# Mutating a minibinder against a DUF2007 domain-containing protein

The target is a bacterial DUF2007 domain-containing protein, or possibly one domain of it.

Target sequence: MSVVAVYRPMDEVEARAILAYLKGEGIRAELRVFHNPWEISWLEGRSWGEILVLEEDSERARTVIEDFLSLTSQDEESQKEPPDVS

Starting binder: PSAEEMAREIVEIARAARSADRLTIRNVRVLIRLLERQLAKAASSRRRRRYSRRDIRVLREAIRELVDIRRALEAANQ

Co-folded model of the target and the binder:
Amino acid sequence: MSVVAVYRPMDEVEARAILAYLKGEGIRAELRVFHNPWEISWLEGRSWGEILVLEEDSERARTVIEDFLSLTSQDEESQKEPPDVS
Amino acid sequence: PSAEEMAREIVEIARAARSADRLTIRNVRVLIRLLERQLAKAASSRRRRRYSRRDIRVLREAIRELVDIRRALEAANQ
Repeated sequence: MSVVAVYRPMDEVEARAILAYLKGEGIRAELRVFHNPWEISWLEGRSWGEILVLEEDSERARTVIEDFLSLTSQDEESQKEPPDVS
Repeated sequence: PSAEEMAREIVEIARAARSADRLTIRNVRVLIRLLERQLAKAASSRRRRRYSRRDIRVLREAIRELVDIRRALEAANQ
């Protein structure tokens, strides 16, 4: 069983928000962050962090993350669901 | 996790980043959209997921706080 990185957030706010969203969808995820954010090693590439999930959950996680990312585009193009008819 | 816990976590994420002077307008916009999605689920008359009146109130209060934060950031960016 292995973990895979499914997203590299640009900052901690995005990272923690995605984790909260994944947890709400029932997906176990971890954020790999640097211990010293103000001392990020340039030799390792300048990632703020990575969202790690179990490989078996990777497709679900990517779908959830894509849904989360669509939230940033709603200002330009509203995607409204019609009301339920019942 | 409850809608209240999620709302509190989202607001705390924003507050911590703002206190560290690392919160962007884009960050806040995304957080607002996330909470608005949760509020839309809670406001649905469908029984798929029940939310209390407290959950709805907490979500609305969290959104209001984030909107205020966004406006403060926009004003500072003039």

Every structure here is predicted, and every verdict on binding is computed from those structures rather than measured.

## The middle of the interface

Problem: In binder helix 1, I13 rests on target V13 and R16. In helix 2, N27 hydrogen-bonds to target D11 and touches V13, while V30 lies against target F68 and T72. What do I13S, N27Q and V30I do together?

Solution: The variant is predicted to bind far worse than the starting design, with no reliable placement on the target. Serine gives up most of isoleucine's nonpolar surface, a plausible cost, but the three effects cannot be separated.

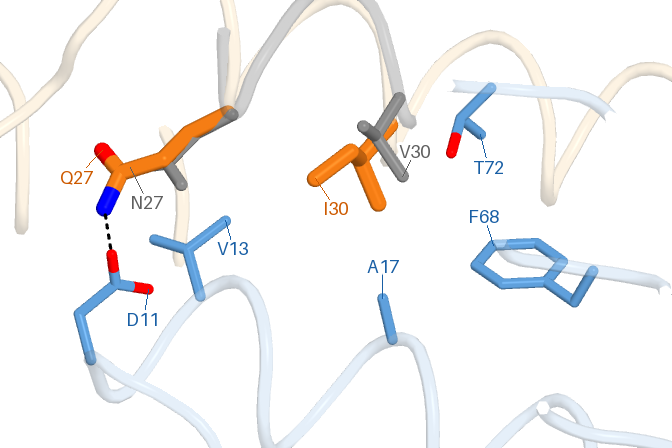
Binder V30I and N27Q near target D11, V13, F68 and T72, with old side chains gray, new ones orange and target residues blue. Dashes in these pictures mark polar contacts in a single prediction; the text follows the consensus of the predictions, so the two can differ.

Problem: Binder R33, in helix 2, lies along target L71 and Q74. How does R33Y fare alongside I13V?

Solution: Predicted binding is worse. The binder shifts, and Y33 hydrogen-bonds to target D67 and meets F68 and L71, while the valine keeps isoleucine's partners. Losing a positive charge near acidic target residues may outweigh the new contacts.

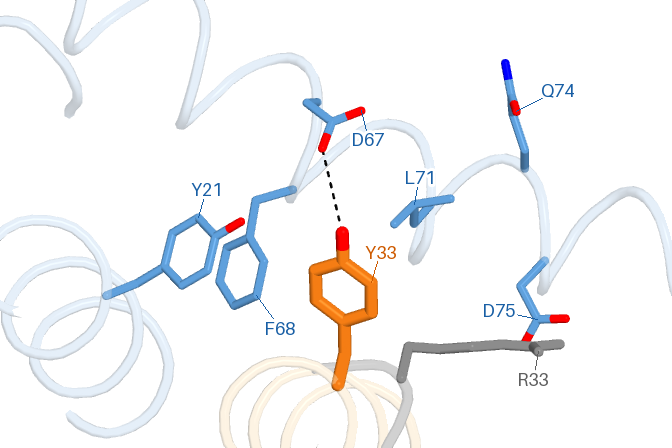
Binder R33Y beside target D67, F68, L71 and Q74.

Problem: What if R33Y comes instead with V30E, at the binder position touching target F68 and T72?

Solution: This variant is also predicted to bind worse. Y33 sits against target F68, L71 and T72. E30 keeps valine's partners but brings its negative charge close to target E14, which probably repels it.

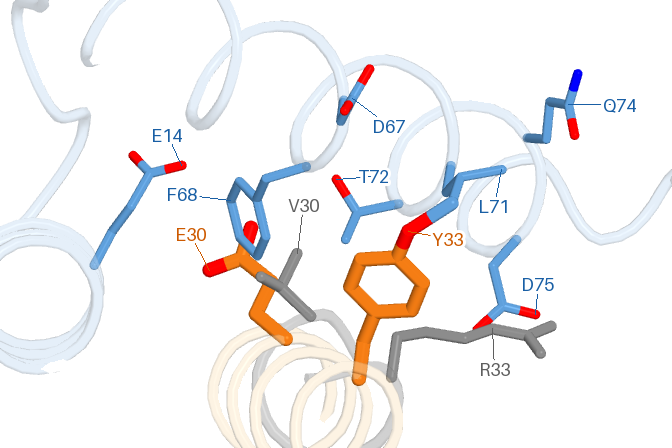
Binder R33Y and V30E near target E14, F68, L71 and T72.

Problem: Further along binder helix 2, L34 touches target Y21 and L71, and R37 hydrogen-bonds to Y21 and forms a salt bridge with target D67. What follows from L34K with R37V?

Solution: The pair is predicted to bind far worse, and no dependable complex emerges. Lysine puts a charge on a nonpolar patch, and valine can form neither of arginine's polar bonds. Either could be responsible.

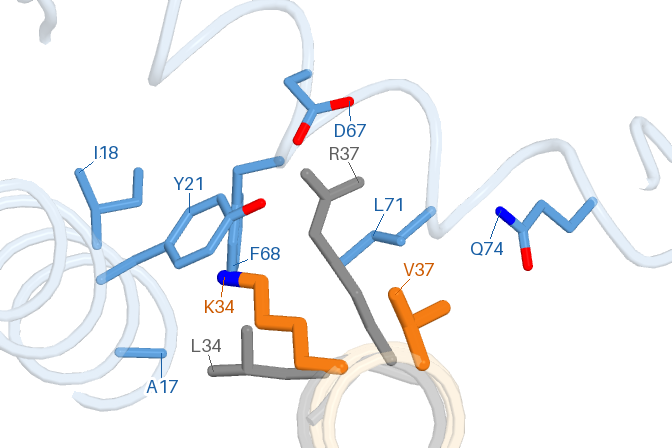
Binder L34K and R37V, laid onto the earlier design's pose, near target Y21, D67 and L71.

## Positions outside the contact surface

Problem: Neither binder A14, in helix 1, nor R50, in a loop, consistently touches the target. What is the effect of A14V with R50E?

Solution: The variant is predicted to bind better and becomes the best design so far, so both mutations carry forward. Neither new residue makes a lasting target contact, but the binder shifts. Its M6 gains target A20 and K23, and its A17 reaches target V13 as its I13 loses that contact. The effect seems indirect, and the contacts do not reveal which mutation matters.

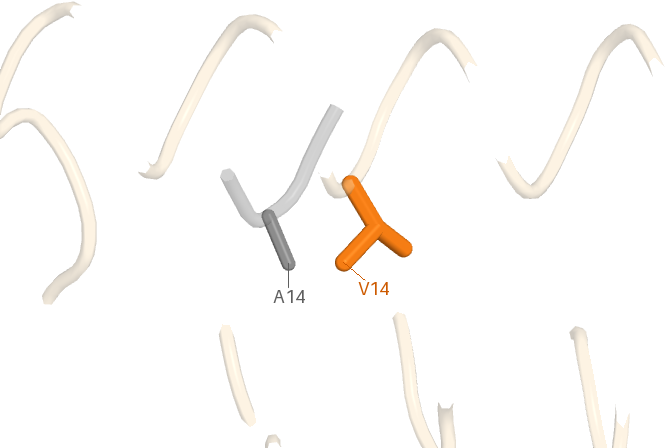
Binder A14V, with no target residue close enough to be drawn.

## The polar contacts of helix 2

Problem: Binder R33 now lies on target F68, L71 and T72. R37 hydrogen-bonds to target Y21 and touches F68, and K41 pairs with target E25. How do R33D, R37L and K41I fare?

Solution: Against the best design so far, predicted binding is far worse, and the placement is uncertain. Three positive charges vanish and a negative one appears, which probably suits this acidic target poorly.

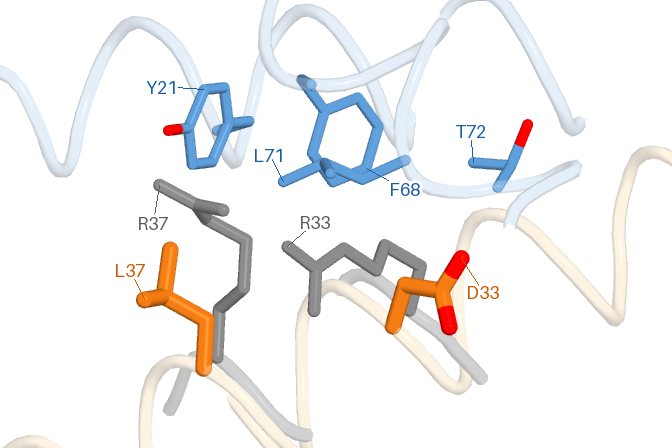
Binder R37L and R33D, laid onto the earlier design's pose, near target Y21, F68, L71 and T72.

Problem: Binder M6, in helix 1, covers target A20, K23 and G24. Loop residue R22 forms a salt bridge with target E12, and N27 still hydrogen-bonds to target D11. What about M6V, R22V and N27A?

Solution: The variant is predicted to bind far worse and finds no convincing position. The shorter side chains cannot make either polar bond and offer less reach at position 6, so several losses may add up.

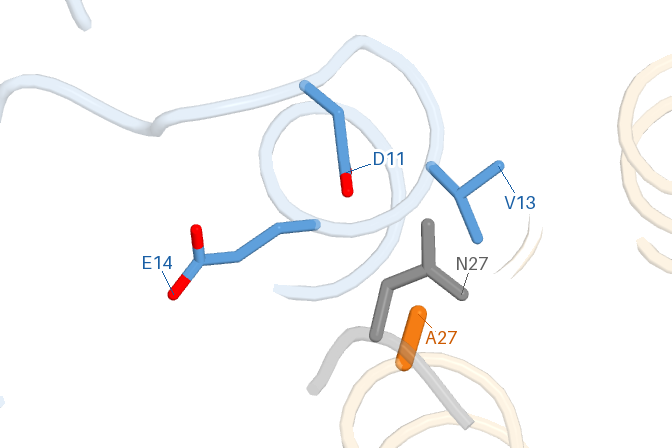
Binder N27A near target D11, V13 and E14.

Problem: Binder N27 bonds to target D11, and R37 to target Y21. What happens with N27Q plus R37A?

Solution: Binding is predicted to be far worse. In a shifted pose, Q27 preserves the bond to D11, whereas A37 has no lasting contact. Binder P1 and M6 also lose target K23. The missing arginine is the likelier cause, though it is not tested alone.

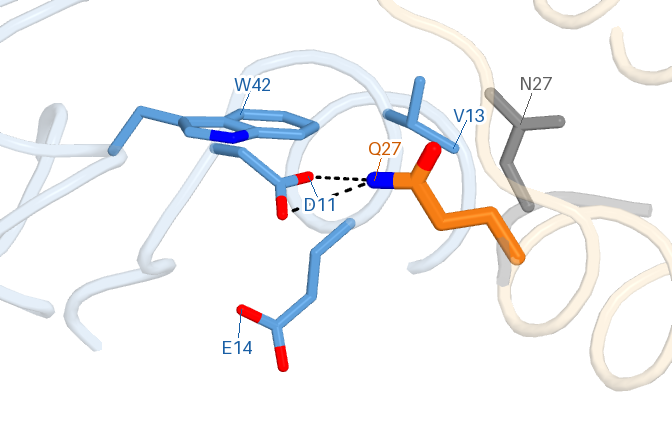
Binder N27Q near target D11, V13 and E14.

## Helix 1, the loops and their neighbors

Problem: Binder P1, at the chain's start, touches target K23, and binder A17, in helix 1, touches target V13. How does P1Q with A17L compare?

Solution: This variant is predicted to bind far worse. Q1 makes no consistent contact, and L17 only grazes V13. As the binder moves, its M6 loses target A20 and K23, and its E9 loses a salt bridge to K23. Helix 1 appears to sit less well.

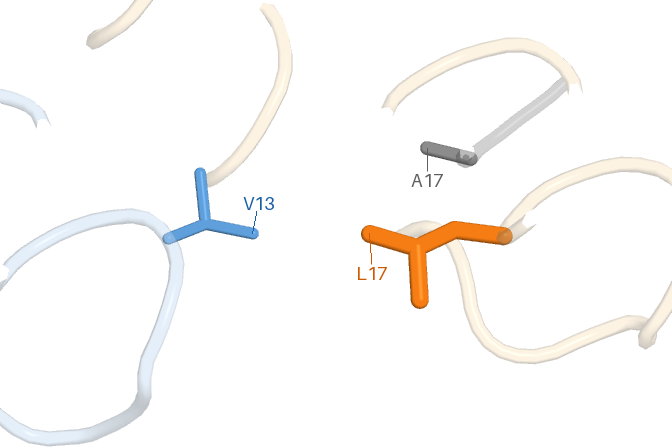
Binder A17L near target V13, with the old binder laid onto the new pose.

Problem: Binder A17 touches target V13, while binder L34 rests on target A17, Y21 and F68. What do A17Y and L34I bring?

Solution: The prediction is far worse binding. I34 keeps leucine's partners and Y17 adds a hydrogen bond to target E12, but the salt bridges from binder R22 to E12 and binder E9 to target K23 disappear. The bulky tyrosine may displace more useful contacts than it supplies.

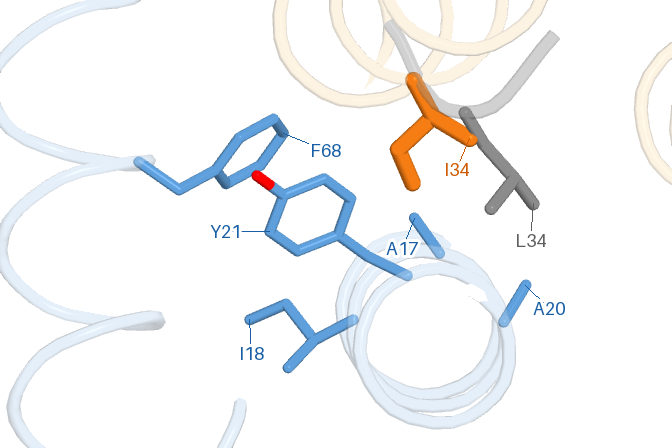
Binder L34I against target A17, Y21 and F68.

Problem: Binder E9, in helix 1, pairs with target K23. Loop residues L23 and T24 just brush target V13 and D11, respectively. What is the result of E9D, L23N and T24S?

Solution: The variant is predicted to bind far worse, without a trustworthy pose. Aspartate has less reach and favors helices less than glutamate, and the loop may change shape. The old contacts alone hardly explain so large a drop.

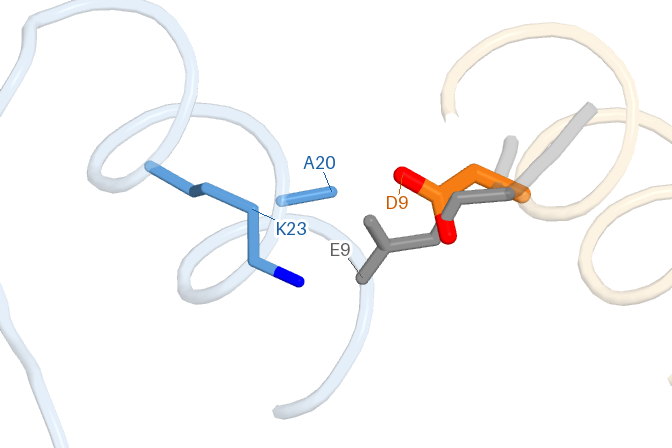
Binder E9D, laid onto the earlier design's pose, near target A20 and K23.

Problem: Binder L23 skims target V13, and R26, in helix 2, touches target M10 and pairs with E14. How do L23F and R26L fare?

Solution: Together they are predicted to bind worse. F23 finds no regular partner, and L26 keeps M10 but cannot form the salt bridge, which may account for the decline.

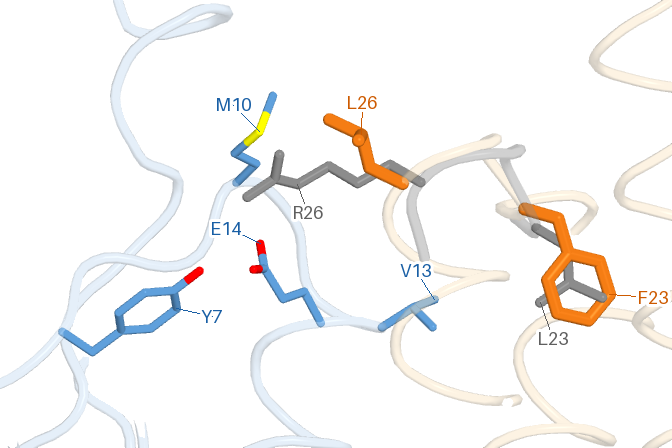
Binder R26L and L23F near target M10, V13 and E14.

Problem: Binder M6 covers target A20, K23 and G24, binder A17 meets target V13, and binder N27 bonds to target D11. What about M6D, A17D and N27H?

Solution: Predicted binding is far worse, with no settled arrangement. Two aspartates replace nonpolar contacts on an already acidic target, a likely penalty, while histidine's share is unknown.

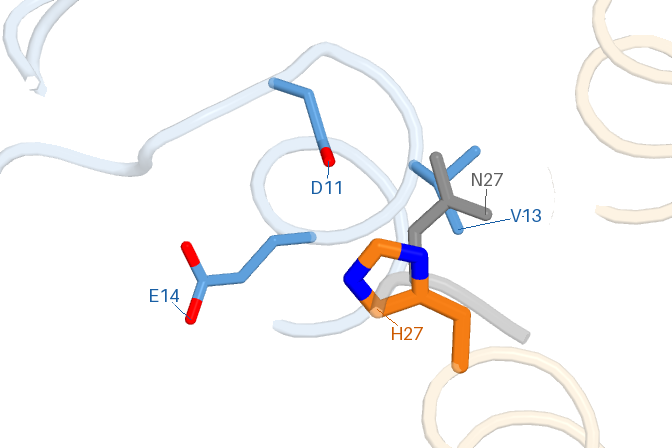
Binder N27H near target D11, V13 and E14.

Problem: Binder A17 faces target V13, R26 pairs with target E14, and R33 lies on target F68, L71 and T72. What do A17M, R26H and R33L do?

Solution: The variant is predicted to bind far worse and cannot be placed reliably. Losing two arginines may weaken charge attraction, and methionine may crowd position 17, as leucine and tyrosine possibly do.

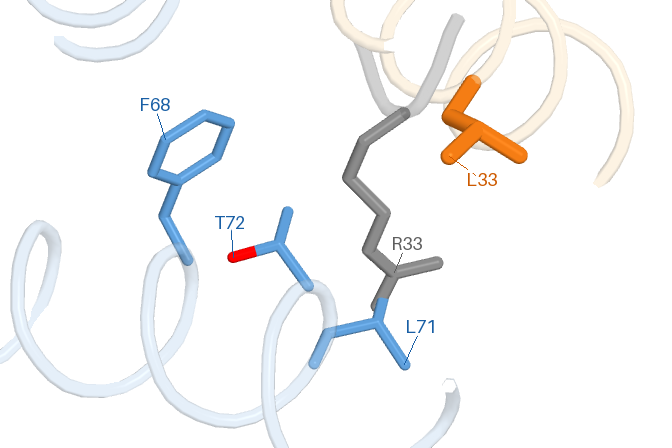
Binder R33L beside target F68, L71 and T72.

## Helix 2 against target Y21, F68 and L71

Problem: Binder N27 bonds to target D11, L34 rests on target A17, Y21 and F68, and K41 pairs with target E25. How do N27Q, L34F and K41R fare?

Solution: The variant is predicted to bind better, and all three mutations join the best design so far. With the binder repositioned, Q27 keeps the D11 bond, F34 meets target Y21, F68 and L71, and R41 hydrogen-bonds to Y21 and pairs with target D67. A larger ring plausibly fills the aromatic patch while arginine secures its edge, but no mutation earns sole credit. Q27 also appears in two much poorer variants, so it guarantees nothing.

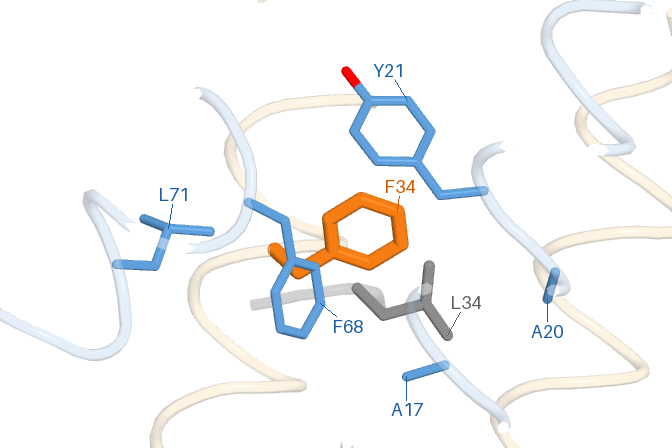
Binder L34F among target Y21, F68 and L71.

Problem: Binder E9 now touches target A20, V30 touches target F68 and T72, and F34 meets target Y21, F68 and L71. What follows from E9D, V30T and F34V?

Solution: Far worse binding is predicted. D9 only brushes target A20 and K23, T30 loses F68, and binder R37 loses a hydrogen bond to the backbone of target D67. V34 keeps the same neighbors but probably fills the space less fully.

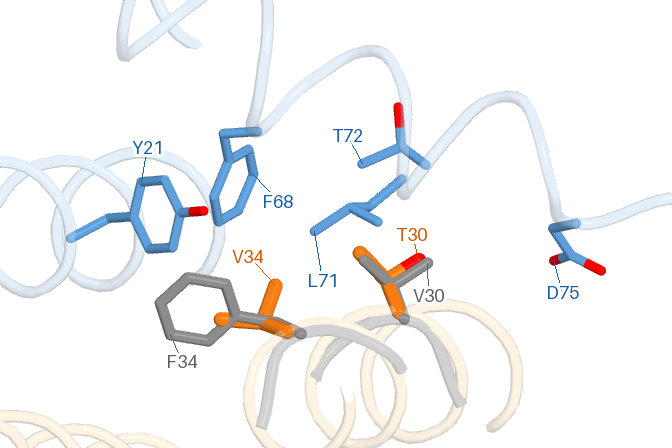
Binder F34V and V30T near target Y21, F68, L71 and T72.

Problem: In binder helix 2, R29 grazes target D75, R33 pairs with D75 and touches L71, and Q38 rests on target Y21. What do R29F, R33S and Q38N do?

Solution: The variant is predicted to bind far worse, with no credible docking position. Both arginines near D75 are gone, and asparagine may fall short of Y21, so this side of the interface probably loses its hold.

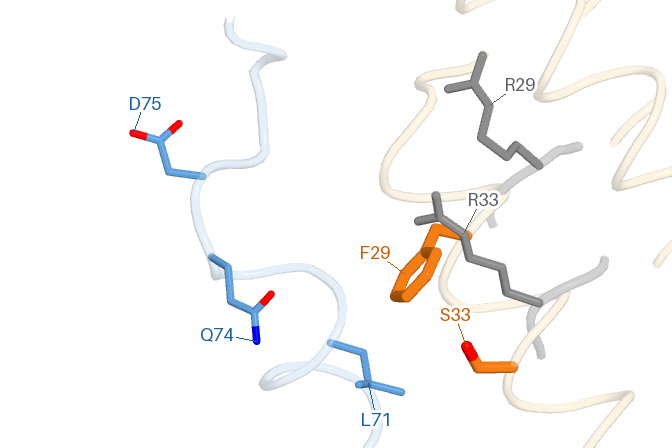
Binder R33S and R29F near target L71, Q74 and D75.

## The complete interface

The best design overall carries A14V, N27Q, L34F, K41R and R50E. It is predicted to bind far better than the starting design, with a confidently modelled interface.

Final binder: PSAEEMAREIVEIVRAARSADRLTIRQVRVLIRFLERQLARAASSRRRREYSRRDIRVLREAIRELVDIRRALEAANQ

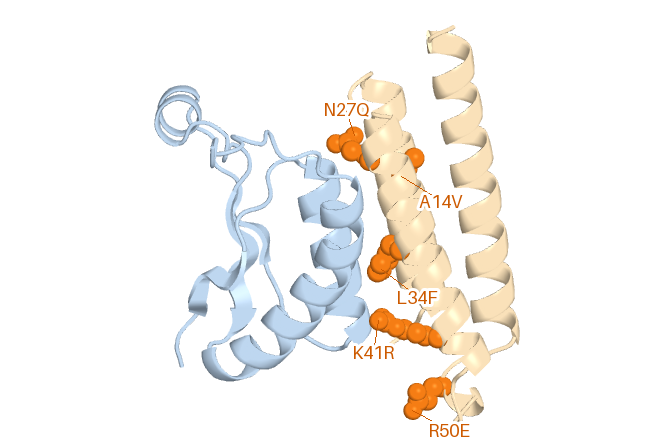
The final complex, with the target pale blue, the binder pale orange and side chains that differ from the start as orange spheres.

The predictions favor a nonpolar center: binder V30, L31 and an aromatic F34 over the patch formed by target Y21, F68 and L71. From helix 1, binder M6, I10 and I13 cover target V13, A17, A20 and Y21.

Around this center, they favor long, positive side chains. Binder R22 pairs with target E12, R33 with D75, and R37 and R41 with D67, while the amide of binder Q27 bonds to target D11. Binder V14 and E50 seem to matter indirectly, if each matters at all.

Because the mutations come in groups, these preferences are inferences. The predictions argue against removing the arginines, putting charges on the nonpolar contacts, shrinking the central side chains, and replacing binder A17 with anything bulky or acidic.